Side-chain substitutions in a minibinder against ferrochelatase

The starting design is a 94-residue helical minibinder that lays its second helix, the following loop and part of its third helix against a largely hydrophobic patch of ferrochelatase. Nothing here is measured in the laboratory: every structure and every outcome is a computed prediction.

The target sequence is: MQKNKAKTGVLLVNLGTPDSTATGDVRKYLRQFLMDGRVIDFPYIPRWMLVNLIIAPFRALKSAKEYRKLWTERGSPLLFHTQDLREKLVEKLDMRQYEVEIAMRYQSPSIEEGLKKLNKANVKKIIVISLFPQYASATNGSVVDKVMEIARTWQIIPNITFVNNFVDHPLFLEAWAELGREMMEQEQYDRYLFSYHGLPERQIRKGSVDGYCQLSDKCCANYTKKNQFCYRGQCFHTTRLIADKLGLPEEKVITCFQSRLGKDPWIKPYTEDIIEELAKEGIKKVLVFSPAFVADCLETTVEVGEEYKEEFEELGGERWDLVPSLNSRDTWVECVKDLVEKNT

The starting binder sequence is: MSKREKFLDELDDALEIVDDLLDKFSDSGDPDFLRKLKMMRGFVIAFRIAAEYFDFDDDEIEKLRKRFKKLLRAYIKMYFGGDPDFDDFEELLR

The predicted pose of the binder on its target:
């Protein structure tokens, strides 16, 4: 009988995805996602009514159509790429010392299910890696909140470490640079876009230390102790680091923000506005990175890879190429392995 | 004015009425009655958020407006039916 010492648990957490493209499953996903008070930060009662009486009835069918464009024979790319990441990671770790699980913040497999599996394995420590490279309250904060909500009920709480940011990890940057170089070997591009999921300006202001954030290019020009927790600041920092690694001229590099919802001011510049500006300037060939997303998803494959591509081409553009997400690329797996080992 | 702007104005009017009622009954009101008013307030706010912050076109805004009036009328009938303090809501529901 092999005498096992207590293992270190690893929980890899991504946003989540509907369990299927059926309208009912998409509705369940939307309800869970939008009921999160870090995502929609209005009081509970109006939020419940908004989500359950208005948004779910009106938007689930439309959203289900978009998810059908994304789905493959393996189902959701977000889920199976996260599963593939885990599989490659366990091949590289000493599994006598580690227990590795994945979870989704919303829907299956849940954070609760993942934590129960690690608890059943009697781990001495849990490393929670939020697969969001730039910290945001609505993403990394939501994951931490949910983990603590569950763990606070346990009689024995193991040591828990949260990895909530990895924008300057050398292997994270190298993984993006490898993908970028592979695309650039096949085509010469006129501009390089780095498109991140946007946030309401209101949420950026809520996280600002001492009023430092001006929502301007000046406050995000450098990454310092004053803006180290600012999502927008981290996005500009990620762009600079990847662009430097690729040797891209600063004047050809653009940081922009996608997925704006509604009329509330969101962080700028908007990717849709940049598309129009580039077409007006006569720019023909654009390469787009999506460094907020470590796995292919709706916001990358469909929004950037299909919808923005069609818009750019309709305006006279010739080439709009999306760099694939990191998915389960070996350099990305090595990044995650290093994050695990350094936090053990 | 757009259909969205007209609907937002109606929702702001409804919110003023609910807030006036909450003020009127804040010191002397039955707690259950105040809870029902707060729920109505949340209801108006939910539709205002949807109309202001979500990407609904004019046809969808009109559907939201009709749904708002239907649900609000049902809520008032259920919990406040026959109460003259709510006559102003009949004007908004036209």

Along the binder's second helix, Met39, Phe43, Ala46, Phe47 and Ala50 cover a helical stretch of the target that presents Ile45, Pro46, Met49, Leu50, Leu53 and Ile54. Binder Tyr53 makes a backbone-to-backbone hydrogen bond with Gly262 in a target loop. The binder's own loop sets Phe54 and Phe56 against target Ile55, while its third helix gathers Lys63, Leu64 and Arg67 around target Phe58. Each candidate is built from, and compared with, the current lead, initially this design. Substitutions always refer to the binder.

Ala50Val/Arg67Trp is predicted to impair binding. The original alanine rests on target Ile54 and the arginine on target Phe58, but the candidate cannot be placed reliably. Valine may crowd a close-fitting spot, although the two effects are not separated.

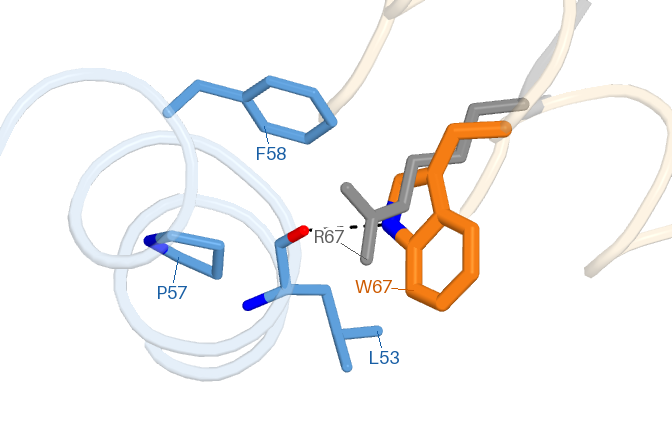
Arg67Trp beside target Leu53, Pro57 and Phe58, with the old side chain gray, the new one orange and target residues blue. Here and below, any dashes link polar atoms that lie close in one sampled model; the discussion ignores those that don't recur across predictions.

Gly42Phe/Leu64Tyr is expected to hurt. Gly42, in the second helix, only grazes target Ile45, Pro46 and Met49, and Leu64 meets target Phe58. With aromatic rings at both positions no dependable complex emerges, perhaps for lack of room.

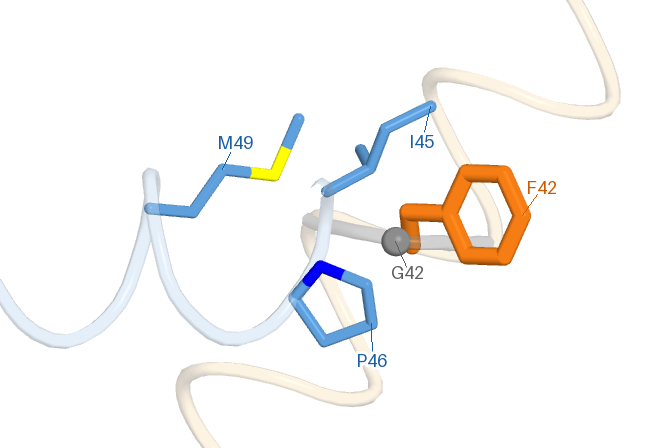
Gly42Phe with target Ile45, Pro46 and Met49.

For Phe43Asp/Phe47Leu, the prediction is impaired binding. The two rings cover target Met49, Leu53 and Ile54, and without them the binder's placement is uncertain. Burying a charged aspartate against nonpolar residues is a likely cost, and the smaller leucine may add to it.

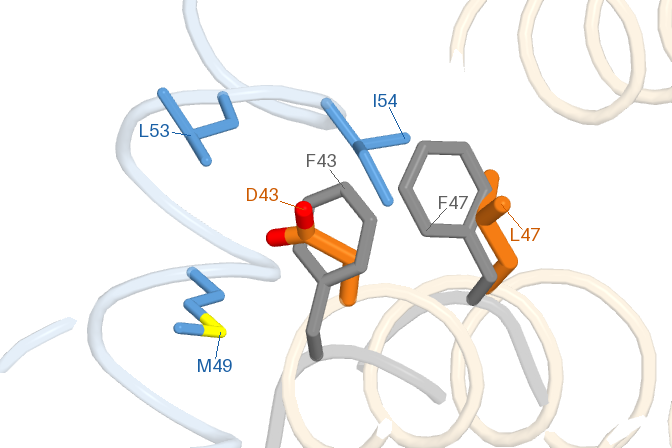
Phe43Asp and Phe47Leu with target Met49, Leu53 and Ile54.

Glu52His/Asp55Asn leaves predicted binding about the same. Position 52, late in the second helix, just brushes target Lys263 with either side chain. In the loop, Asn55 turns a marginal contact with target Arg59 into a backbone hydrogen bond, without evident benefit, and the pair is not kept.

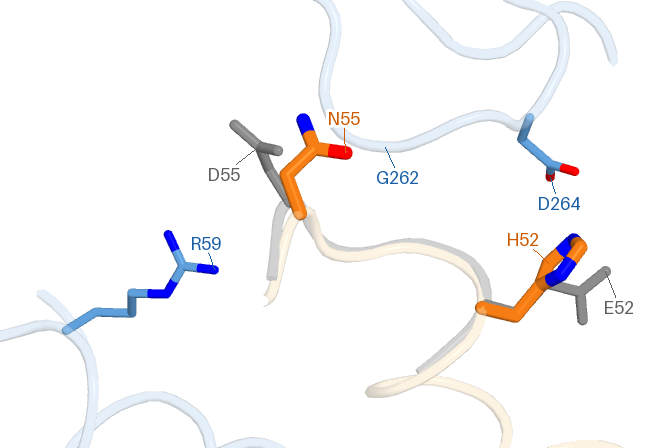
Asp55Asn and Glu52His near target Arg59, Gly262 and Asp264.

Phe54Thr/Arg67Asn is expected to hurt. Phe54 spans target Leu50, Ile55 and Leu261, and Arg67 lies along target Phe58. The short, polar replacements probably cannot cover these surfaces, though the modelled arrangement is too doubtful to show this.

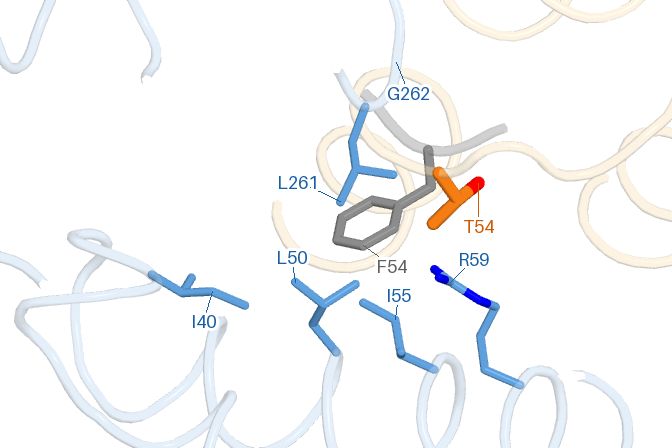
Phe54Thr among target Ile40, Leu50, Ile55, Arg59, Leu261 and Gly262.

Together, Phe47Val/Leu64Val are predicted to impair binding. They shorten the side chains that reach target Ile54 and Phe58, respectively, and no trustworthy placement remains. Hydrophobic character alone seems insufficient without reach.

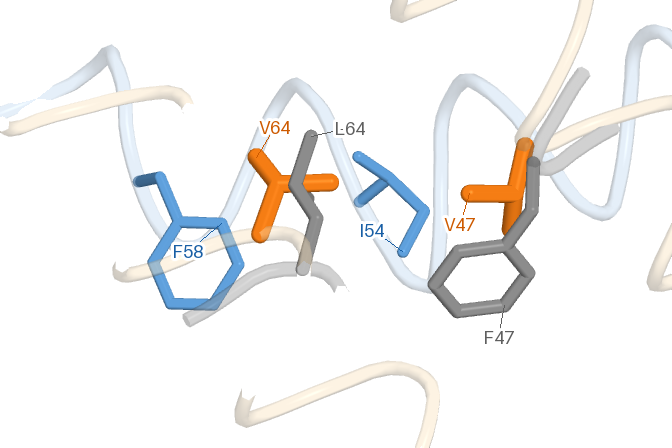
Leu64Val and Phe47Val opposite target Ile54 and Phe58.

Arg4Trp/Ala46Ser is expected to hurt. It removes a first-helix positive charge close to target Lys263, which might be welcome, but also adds a hydroxyl where Ala46 nestles among target Pro46, Met49 and Leu50. That is a plausible penalty, although the new contacts cannot be read with confidence.

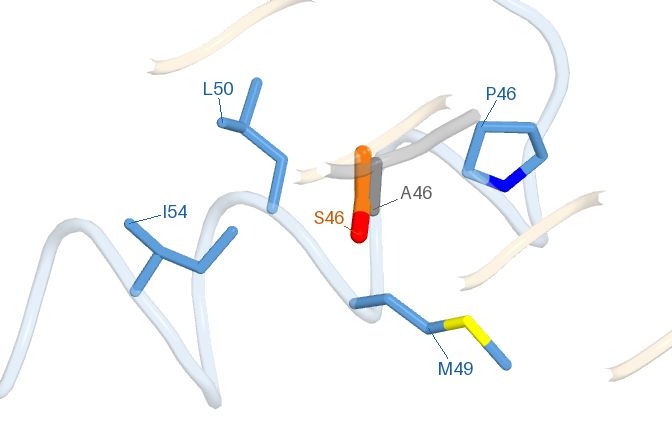
Ala46Ser with target Pro46, Met49, Leu50 and Ile54.

Gly42Ser/Leu64Ile is predicted to improve binding and becomes the current lead. Serine settles against target Met49, which glycine hardly reaches, and isoleucine adds target Ile54 while keeping Phe58. Elsewhere, binder Tyr53 gains target Lys263, while binder Ile45 and Phe56 lose target Pro46 and Phe58, respectively. Modest changes of shape appear to tighten the fit, but neither substitution can be credited alone.

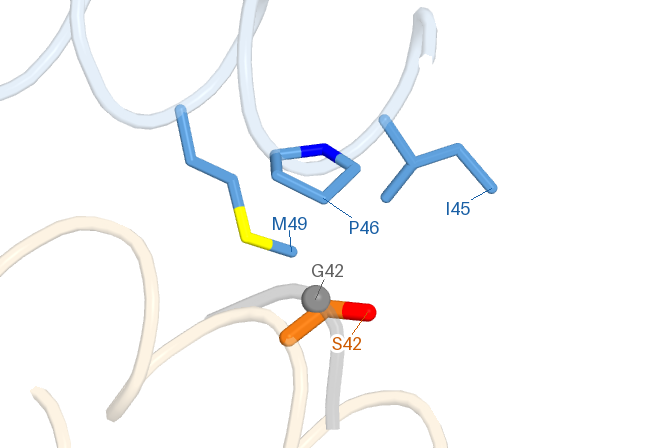
Gly42Ser beside target Ile45, Pro46 and Met49.

With Arg4Gln/Ile64Phe, predicted binding is impaired. Gln4 forms a hydrogen bond to target Lys263, whereas the current lead's arginine has no steady partner, and Phe64 retains target Ile54 and Phe58. Binder Ser42 gains target Pro46, but binder Lys63 loses target Phe58, so the larger ring may disturb the packing around it.

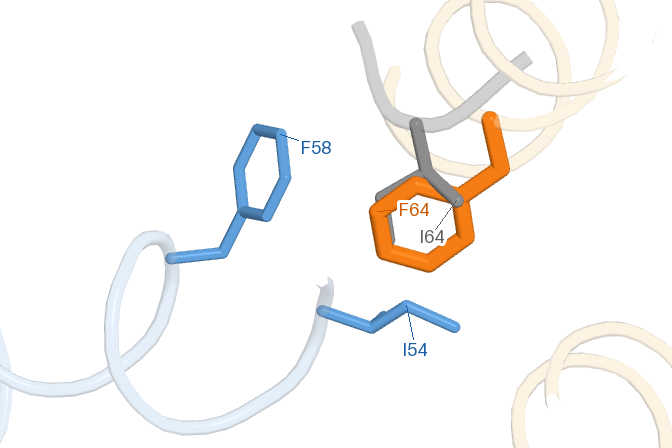
Ile64Phe against target Ile54 and Phe58.

Phe54Trp is expected to help and is carried forward. Tryptophan keeps the loop's contacts with target Leu50, Ile55 and Leu261 and extends to Ile40. Here the gain belongs to one substitution, probably because the broader indole fills this hydrophobic site more completely.

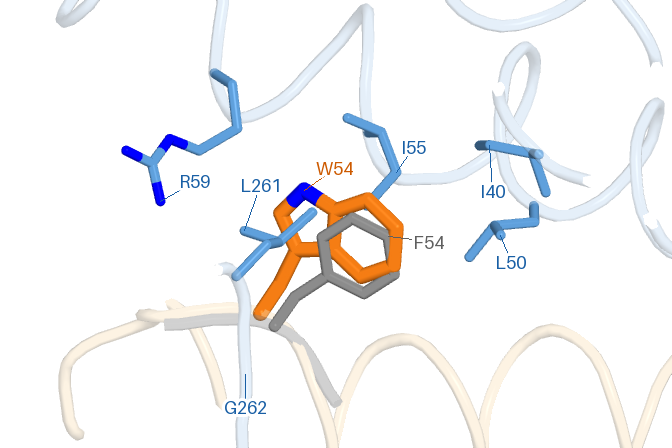
Phe54Trp among target Ile40, Leu50, Ile55, Arg59, Leu261 and Gly262.

Phe43Leu/Ile49Leu is predicted to improve binding, and both join the current lead. Leu43 keeps target Met49 but gives up Leu53, while Leu49, on the same helix, touches target Phe42 and Leu50 just as isoleucine does. Binder Met39 loses target Met49, and binder Glu60 gains a salt bridge to target Arg59. That bridge or leucine's preference for helices may contribute; the local contacts do not explain the gain.

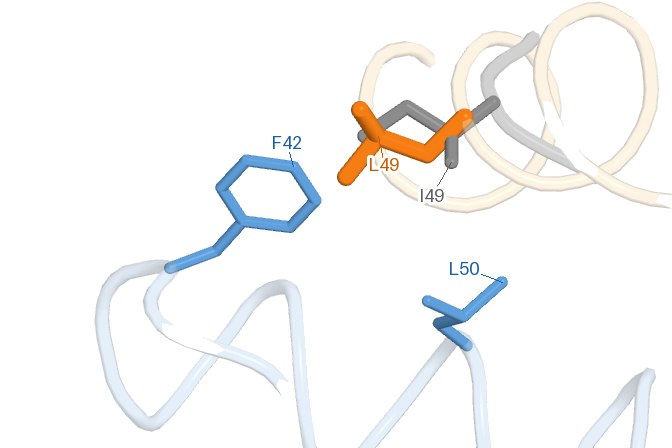
Ile49Leu with target Phe42 and Leu50.

Asp12Asn/Trp54Phe is expected to hurt. Position 12, in the first helix, has no lasting target contact in either form. Phenylalanine keeps target Leu50 and Ile55 but trades Ile40 for Leu261, and binder Glu60 loses its salt bridge. Given the isolated result for tryptophan, the reversal is the likelier cause.

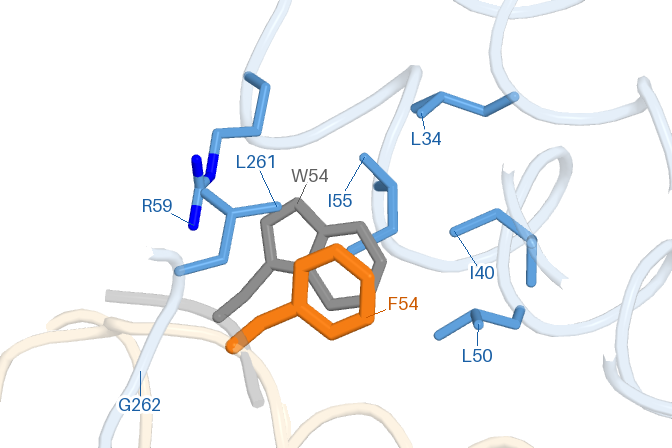
Trp54Phe among target Leu34, Ile40, Leu50, Ile55, Arg59, Leu261 and Gly262.

The pair Glu60Ile/Ile64Leu is predicted to impair binding. In the third helix, Ile60 exchanges the salt bridge with target Arg59 for contact with Phe58, while Leu64 still meets target Ile54 and Phe58. The lost charge or the altered branching may be responsible, despite a new salt bridge from binder Asp55 to target Lys62.

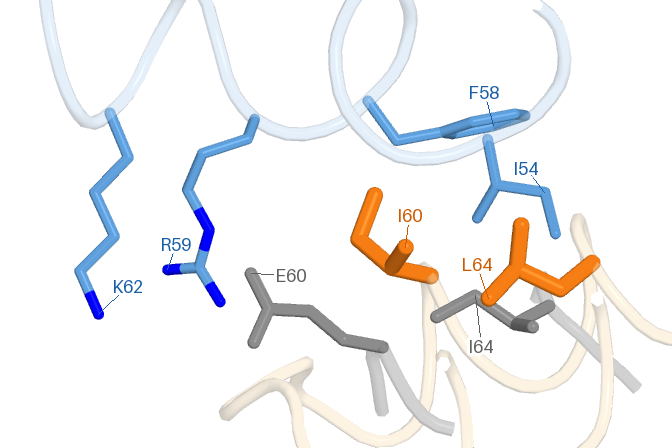
Ile64Leu and Glu60Ile with target Ile54, Phe58, Arg59 and Lys62.

Phe47Trp/Leu71Met is expected to hurt. Trp47 reaches target Leu53 as well as the original Ile54, and position 71, in the third helix, only skims target Leu53 before and after. These contacts offer no clear reason for the loss.

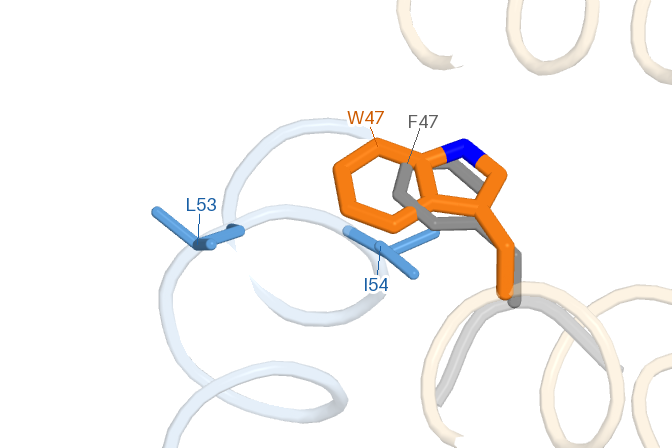
Phe47Trp beside target Leu53 and Ile54.

Tyr53Trp/Arg67Trp is predicted to improve binding and is kept. Trp53 preserves the backbone hydrogen bond to target Gly262 and the contact with Asp264, and now also lies against target Phe42 and Gly262. Trp67, like the current lead's arginine, rests on target Phe58 and hydrogen-bonds to the backbone of target Leu53. Binder Trp54, Glu60 and Lys63 lose target Ile40, Arg59 and Phe58, respectively, and binder Glu52 approaches the like-charged target Asp264. The added aromatic packing may outweigh these costs, though neither substitution is isolated. The result also points to Ala50Val as the likelier problem in its earlier pairing with Arg67Trp, albeit on a different background.

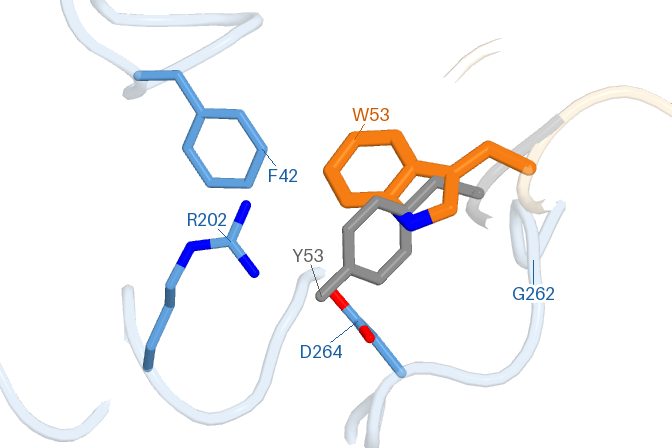
Tyr53Trp with target Phe42, Arg202, Gly262 and Asp264.

The best design overall thus carries Gly42Ser/Phe43Leu/Ile49Leu/Tyr53Trp/Phe54Trp/Leu64Ile/Arg67Trp. Its interface is modelled with confidence, and its predicted binding is far better than that of the starting design.

Its sequence is: MSKREKFLDELDDALEIVDDLLDKFSDSGDPDFLRKLKMMRSLVIAFRLAAEWWDFDDDEIEKIRKWFKKLLRAYIKMYFGGDPDFDDFEELLR

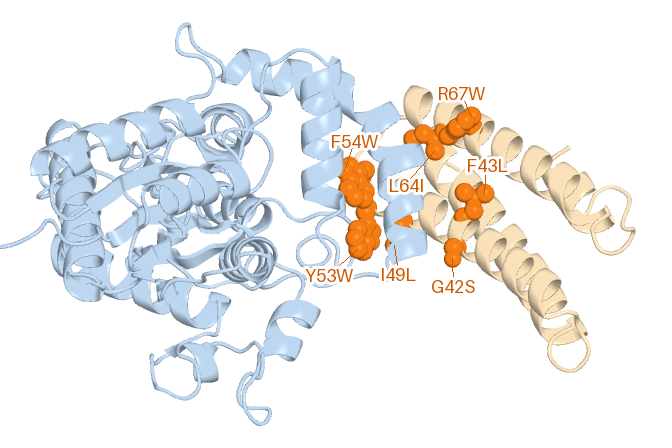
The whole final complex, with the target pale blue, the binder pale orange and side chains that differ from the start as orange spheres.

Against this target, the predictions favor a hydrophobic face with carefully matched side-chain sizes. On the binder's second helix, they favor small residues at Ser42, Ala46 and Ala50, leucines at 43 and 49, and phenylalanine at 47, together covering target Phe42, Pro46, Met49, Leu50 and Ile54. Tryptophan suits binder position 53, whose backbone bonds to target Gly262, and position 54, over target Leu50, Ile55 and Leu261. Binder Phe56, Ile64 and Trp67 surround target Phe58, and an acidic binder residue, Asp55 in the final design, pairs with target Arg59.

Only the preference for Trp54 rests on a single substitution; the others are inferred from pairs or from the modelled contacts. With that caution, the predictions argue against a bulky ring at binder position 42, an acid at 43, enlarging the alanines at 46 and 50, a short polar residue at 54, and replacing Phe47 or Ile64 simply because another side chain is also hydrophobic.